Recognition of a Dictyoglomus MIP18 family-like domain by a minibinder

A binder at this site must cover exposed hydrocarbon without leaving the neighbouring polar groups short of partners. The target, a MIP18 family-like domain-containing protein from Dictyoglomus, presents loops rich in proline and phenylalanine beside helices that carry glutamine and glutamate.

Target sequence: MNLKEAIENKLKEIIDPEVGLDLVTLNTIDKLEVDNDGNVKIVFRPTTPFCPLGIQLALSIKKAVKEIEGVKNVDIEVVDFIFAEQANELLKNQ

Starting minibinder: NPHLNYRLLAVVNIDGFRFEFREDEDGDTWLVGFDPRGRERMEIFLQQLFPKGAELSAKELDFLRRMAESAFRYYLANQ

Folding the sequences together gives this model.
Amino acid sequence: MNLKEAIENKLKEIIDPEVGLDLVTLNTIDKLEVDNDGNVKIVFRPTTPFCPLGIQLALSIKKAVKEIEGVKNVDIEVVDFIFAEQANELLKNQ
Amino acid sequence: NPHLNYRLLAVVNIDGFRFEFREDEDGDTWLVGFDPRGRERMEIFLQQLFPKGAELSAKELDFLRRMAESAFRYYLANQ
Repeated sequence: MNLKEAIENKLKEIIDPEVGLDLVTLNTIDKLEVDNDGNVKIVFRPTTPFCPLGIQLALSIKKAVKEIEGVKNVDIEVVDFIFAEQANELLKNQ
Repeated sequence: NPHLNYRLLAVVNIDGFRFEFREDEDGDTWLVGFDPRGRERMEIFLQQLFPKGAELSAKELDFLRRMAESAFRYYLANQ
């Protein structure tokens, strides 16, 4: 199993409790890129622009993905979310 | 419920609009926005952003102010 597959499997374990489905099934992961050095880029699009858990889910993604062996850096961008700027600010400080 | 038995965490005024951050009885934060005529135009559930009963620091109040600015921009773009 390569690193990208390990990350995809981890994302399938993260449940949006408002819907009861994982983030991959909900189509909230617009981009997942992994380079050979363990640098990860994720674009997260919450299910709605006013998703109440948008900030929490974004932080959970970064925490979970950073814990995977072989991951060096995780860059998450939140898009199409009313509080994307605040979420992205919190992600930089995580 | 942001309309009953809530504690007011912050008020942000932008171009005549009033944005209230309210803590409900469960400790969850809500953003409620009013236009210049006092009509409610937005109500956003934010879940628990702070411990129930917390007194907010200047940094936390500034974060809420910037959230209100983002909510106002969203409102303007979706009129």

In the starting design, the binder's Leu31, Ile44, Leu46 and Met67 gather around target Phe83, while its Phe45 and Gln47 meet target Pro52 and Leu53. The binder's helix adds nonpolar contacts, hydrogen bonds and salt bridges. All structures and effects described here are computed predictions, not measurements. Each round makes one edit to the working design, the best found up to that point.

Round 1. The edit is tyrosine 74 to lysine, and the verdict on predicted binding is much worse. From the binder's helix, Tyr74 rests against target Pro49 and Ile82, whereas the lysine variant cannot be placed reliably on the target. A flexible, charged chain is probably a poor substitute for a broad ring on this nonpolar patch.

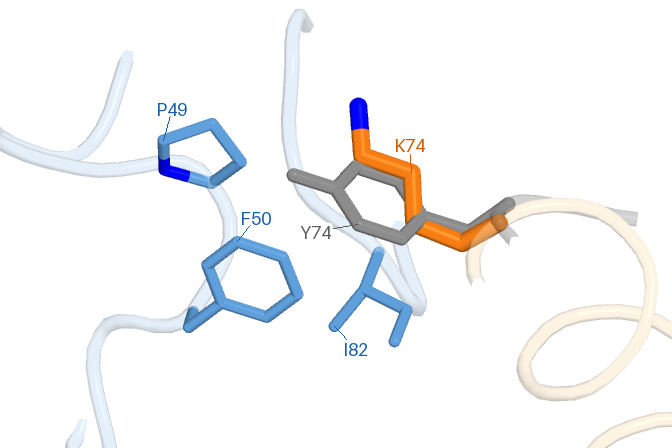
Tyrosine 74 to lysine, with the old side chain in gray, the new one in orange, and target Pro49, Phe50 and Ile82 in blue. Here and below, any dashes link polar atoms that lie close in one sampled model; the text follows the consensus of the predictions, so the two can differ.

Round 2. With the working design as the baseline, leucine 46 to methionine raises predicted affinity. Both side chains reach from the binder's fourth strand to target Phe83, so no change of partner explains the gain. Unbranched methionine may simply adapt better to the ring. Met46 is carried forward.

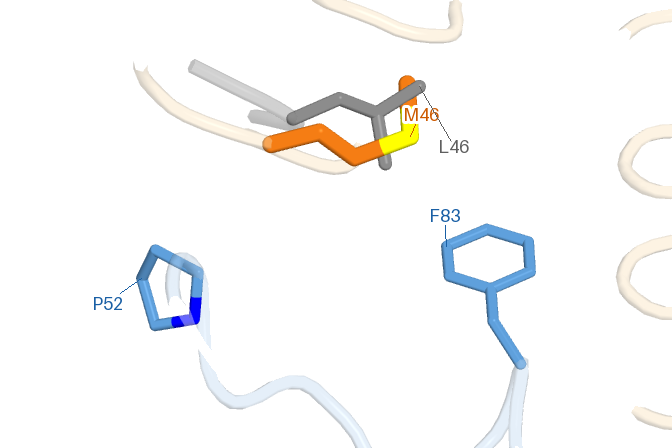
Leucine 46 to methionine, beside target Pro52 and Phe83.

Round 3. With tyrosine 74 to valine, the binder is expected to hold the target more loosely. In the working design, Tyr74 now covers target Pro49, Phe50 and Ile82. Valine keeps the latter two but loses Pro49, suggesting that it is too short to span the patch. Tyrosine stays.

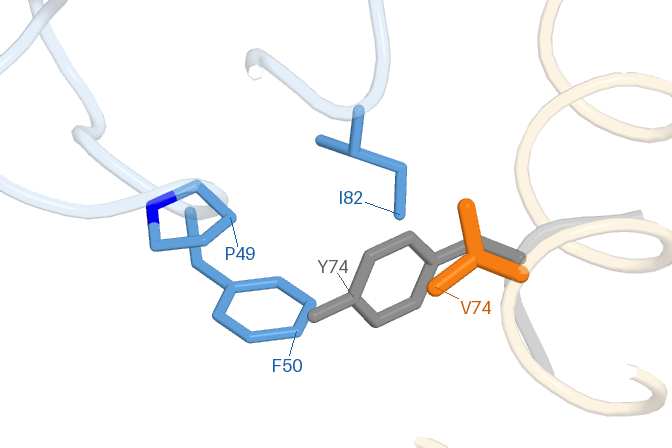
Tyrosine 74 to valine, with target Pro49, Phe50 and Ile82.

Round 4. Serine 70 to phenylalanine: modelled binding deteriorates sharply against the working design. Ser70, on the binder's helix, forms a hydrogen bond with target Gln86, and the variant has no dependable binding mode. Phenylalanine removes the hydroxyl and adds a bulky ring where the two proteins probably approach closely.

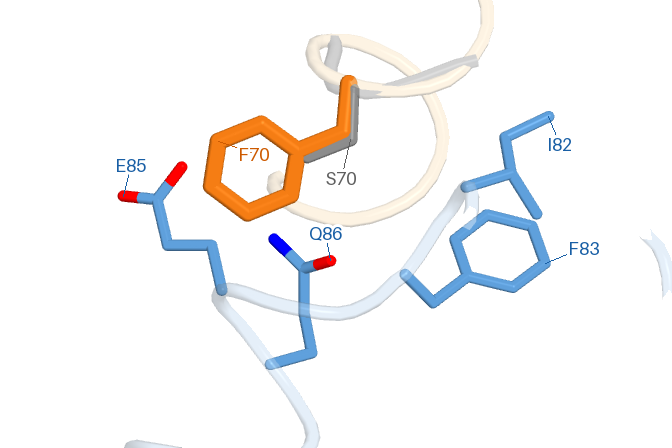
Serine 70 to phenylalanine, laid onto the earlier design's pose, with target Ile82, Phe83, Glu85 and Gln86.

Round 5. The predicted affinity conferred by tyrosine 74 to leucine falls far below that of the working design. The ring's contacts with target Pro49, Phe50 and Ile82 give way to an uncertain complex. Hydrophobicity alone seems insufficient here, although the contacts do not explain why leucine fares worse than valine.

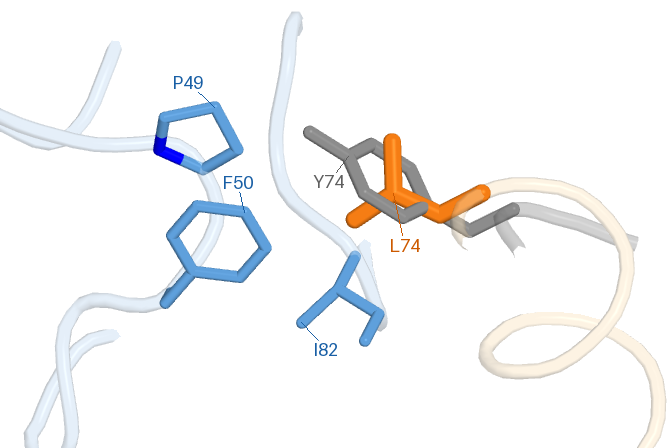
Tyrosine 74 to leucine, near target Pro49, Phe50 and Ile82.

Round 6. For arginine 73 to leucine, the computed verdict is greatly weakened binding. Arg73 extends from the binder's helix to form a salt bridge with target Glu85. Leucine has neither the charge nor the reach for that pairing, which may be why no convincing arrangement of the two proteins emerges.

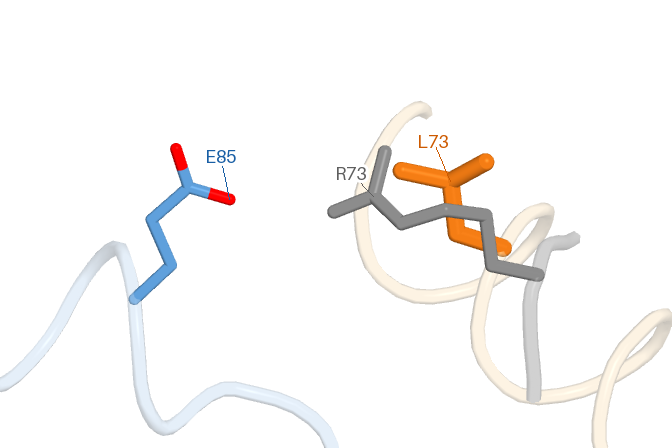
Arginine 73 to leucine, with target Glu85.

Round 7. Relative to the working design, methionine 46 to tryptophan lowers predicted affinity steeply. Methionine lies against target Phe83, but with tryptophan the binder's placement becomes doubtful. The rigid double ring is probably too large for the space between the strand and the target.

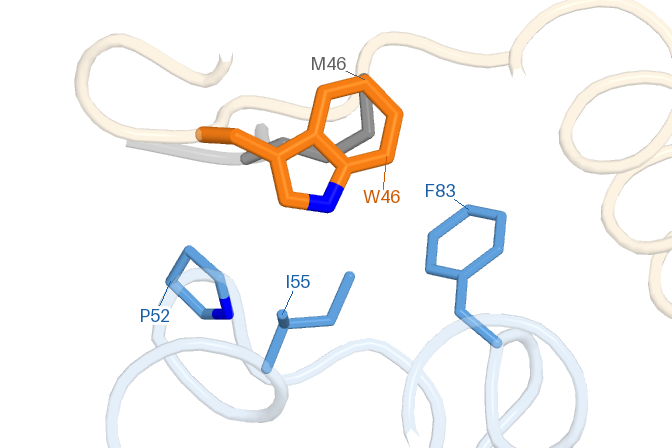
Methionine 46 to tryptophan, among target Pro52, Ile55 and Phe83.

Round 8. As for methionine 46 to tyrosine, this variant is predicted to bind far more loosely. Again there is no trustworthy complex in which to trace the former contact with target Phe83. Aromatic rings often associate favourably, but only given room to orient, and this position appears to lack it. Met46 remains.

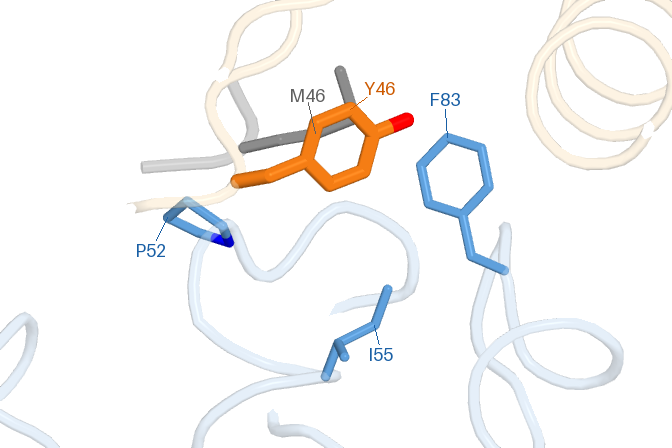
Methionine 46 to tyrosine, with target Pro52, Ile55 and Phe83.

Round 9. Methionine 67 to threonine: computed binding falls well below that of the working design. Met67 stretches from the binder's helix to target Phe83 and Gln86, while the threonine variant finds no well-defined position. A short, polar side chain would plausibly leave a gap beside the target's ring.

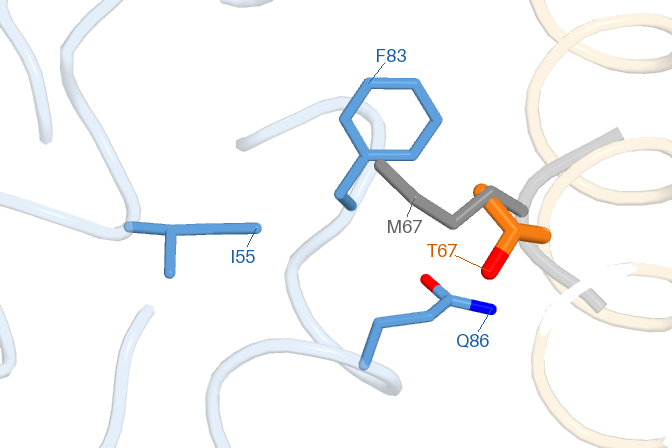
Methionine 67 to threonine, near target Ile55, Phe83 and Gln86.

Round 10. The predicted affinity conferred by methionine 46 to glutamine exceeds that of the working design. Glutamine keeps the contact with target Phe83, adds one with Pro52, and forms a hydrogen bond to the backbone of Cys51. Elsewhere, binder Leu31 regains contact with target Phe83, and binder Gln48 meets target Gln56. The likely advantage is a chain as slender as methionine that ends in an amide, able to satisfy a backbone group amid nonpolar surroundings. Gln46 enters the working design.

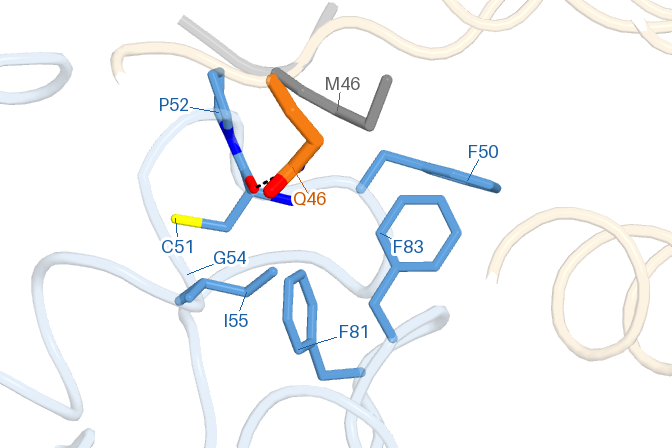
Methionine 46 to glutamine, with target residues including Cys51, Pro52, Ile55 and Phe83.

Round 11. The verdict on serine 70 to threonine is a large loss of predicted binding. The hydrogen bond to target Gln86 survives, but binder Leu31 loses target Phe83 and binder Tyr74 loses target Pro49. Even an added methyl group seems to disturb the fit. Taken with the phenylalanine result, this suggests that small size matters here.

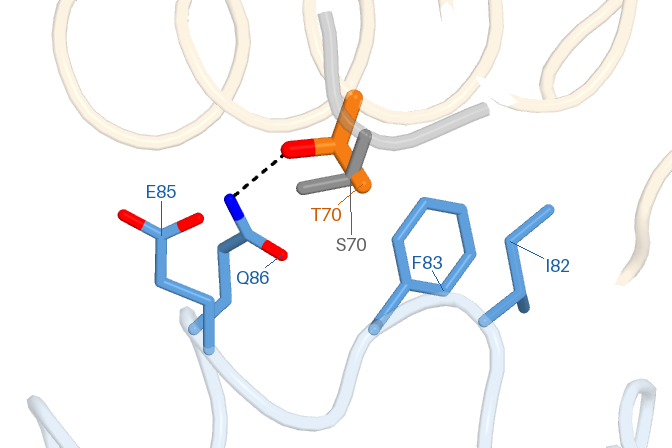
Serine 70 to threonine, beside target Ile82, Phe83, Glu85 and Gln86.

Round 12. Against the working design, phenylalanine 63 to valine greatly lowers expected affinity. This helix position still touches target Gln86 and Leu90, and now Glu89 as well, but other contacts shift. Binder Arg66 takes over the salt bridge to target Glu85 from Arg73, binder Gln47 replaces Gln48 in packing against target Gln56, and binder Leu31 leaves target Phe83. The large ring may set the helix at a spacing that suits the rest of the interface.

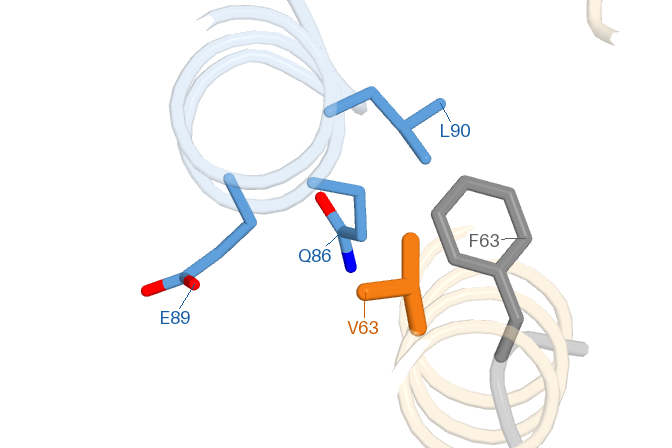
Phenylalanine 63 to valine, with target Gln86, Glu89 and Leu90.

Round 13. With methionine 67 to valine, the binder is modelled as holding the target much more loosely. The packing against target Phe83 and Gln86 is replaced by no credible binding geometry. Since nonpolar valine fails as threonine does, the likelier fault is their shared short, beta-branched shape, which also tends to suit helices poorly.

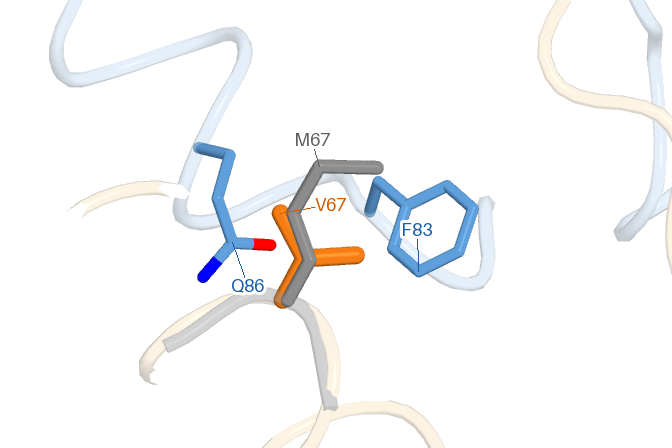
Methionine 67 to valine, laid onto the earlier design's pose, with target Phe83 and Gln86.

Round 14. Arginine 66 to asparagine: predicted binding holds roughly steady. This helix residue gives up its salt bridge with target Glu89 but keeps a backbone-mediated hydrogen bond with target Gln86. The ion pair apparently contributes little, perhaps because water competes for both charges. With no clear gain, the working design retains Arg66.

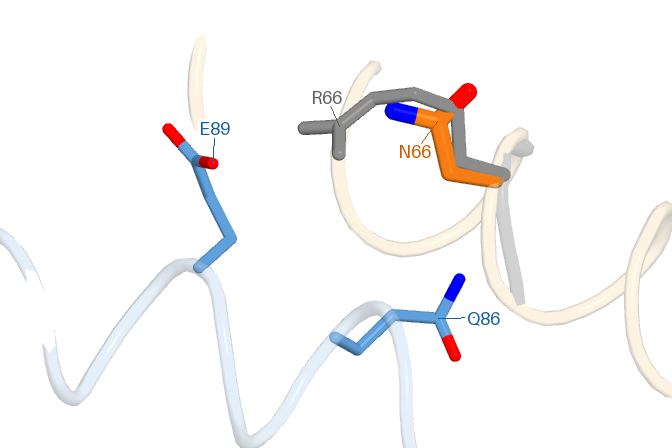
Arginine 66 to asparagine, near target Gln86 and Glu89.

Round 15. The computed affinity conferred by glutamine 48 to isoleucine trails that of the working design. In a binder loop, Gln48 lies against target Leu53 and Gln56. Isoleucine preserves a backbone-mediated hydrogen bond with Gln56 but loses both packing contacts. Its branched chain probably follows this surface less well, despite being more hydrophobic, and Gln48 stays.

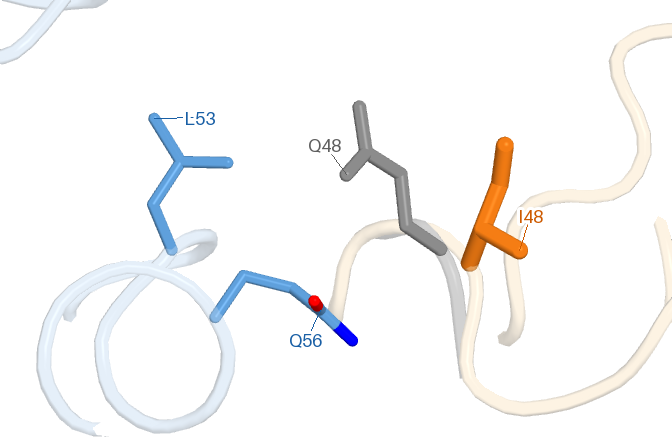
Glutamine 48 to isoleucine, with target Leu53 and Gln56.

Round 16. For phenylalanine 45 to isoleucine, the verdict is improved binding in the prediction. Either residue on the fourth strand touches target Pro52, and the difference appears next door. Binder Gln46 gives up its own contact with Pro52, settles against target Ile55, and gains a hydrogen bond to that residue's backbone. The smaller side chain may let the strand seat its glutamine more favourably. Ile45 is carried forward.

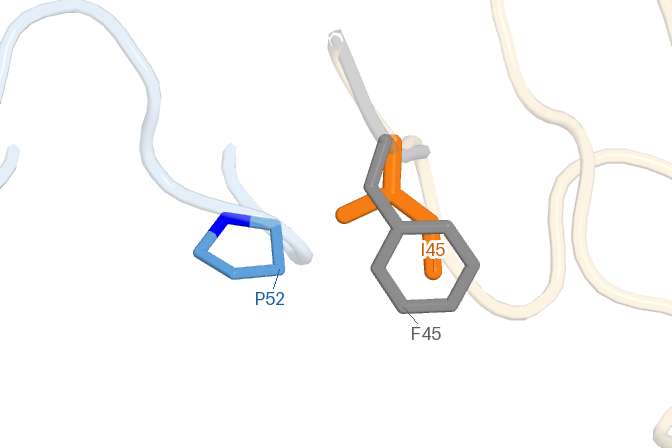
Phenylalanine 45 to isoleucine, beside target Pro52.

Round 17. Taking the working design as the baseline, leucine 31 to lysine sharply lowers predicted affinity. Lysine still reaches target Phe83 from the third strand, but the hydrogen bonds from binder Gln46 to target Ile55 and from binder Gln48 to target Gln56 disappear. A charge beside the nonpolar cluster is probably costly and may unsettle its neighbours.

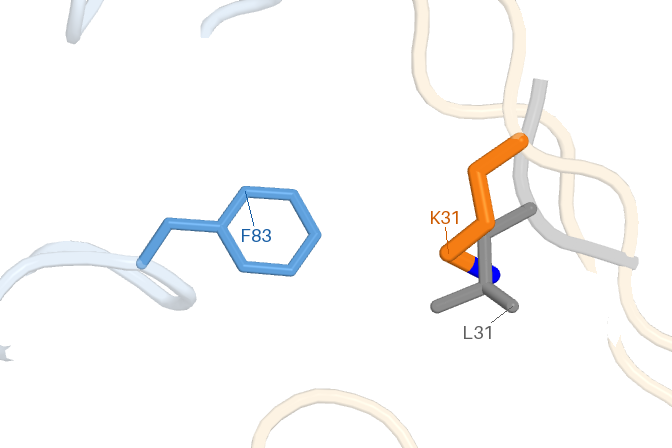
Leucine 31 to lysine, with target Phe83.

Round 18. After leucine 49 to proline, the binder is expected to attach far more weakly. Leu49, in a loop, packs against target Ile55, whereas proline only grazes target Gln56. Binder Gln46 returns to target Pro52 and loses its hydrogen bond to Ile55, and binder Gln48 parts from target Leu53. Both the lost hydrocarbon contact and proline's constrained backbone could be responsible.

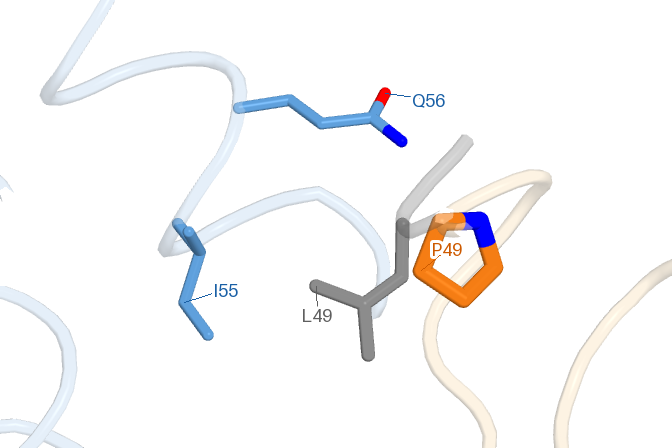
Leucine 49 to proline, near target Ile55 and Gln56.

Round 19. Glutamine 46 to phenylalanine: modelled binding deteriorates greatly. The ring touches target Phe83 but cannot supply the amide's hydrogen bonds to the backbone of Cys51 and Ile55. Binder Ile44 loses target Phe50, and the main-chain hydrogen bond between binder Gln47 and target Pro52 breaks. New contacts, including binder Ala71 with target Phe83, evidently do not compensate. As with tryptophan and tyrosine, aromatic bulk seems ill suited to this position.

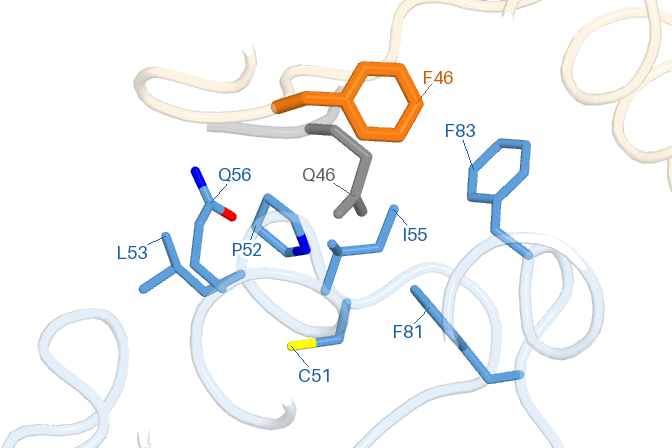
Glutamine 46 to phenylalanine, with target residues including Cys51, Pro52, Ile55 and Phe83.

The best design overall is the one from round 16. It differs from the start by phenylalanine 45 to isoleucine and leucine 46 to glutamine, the latter reached by way of methionine. Its interface is modelled with confidence, and its predicted binding is far better than that of the starting design.

Final sequence: NPHLNYRLLAVVNIDGFRFEFREDEDGDTWLVGFDPRGRERMEIIQQQLFPKGAELSAKELDFLRRMAESAFRYYLANQ

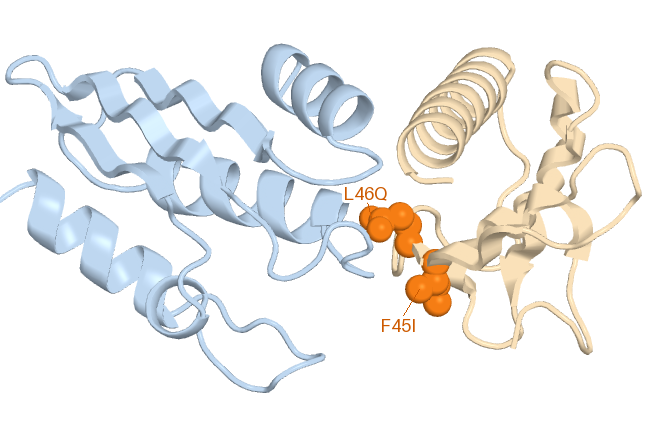
The whole final complex, with the target in pale blue, the binder in pale orange, and the side chains that differ from the start as orange spheres.

The predictions favour a binder that surrounds target Phe83 with nonpolar side chains, here Leu31, Ile44 and the long Met67. Within that cluster they prefer a slender glutamine at position 46, hydrogen bonded to the target backbone at Cys51 and Ile55, with isoleucine preferred to phenylalanine beside it at 45. In the following loop, binder Gln47 bonds to target Glu18 and Pro52, Gln48 meets target Leu53 and Gln56, and Leu49 covers target Ile55.

Along the binder's helix, the predictions favour aromatic rings at 63 and 74, a small serine at 70 facing target Gln86, and arginine at 73 paired with target Glu85, while the charge at 66 appears dispensable. They disfavour aromatic rings at 46, added bulk at 70, short branched side chains at 63 or 67, lysine at 31 or 74, isoleucine at 48 and proline at 49.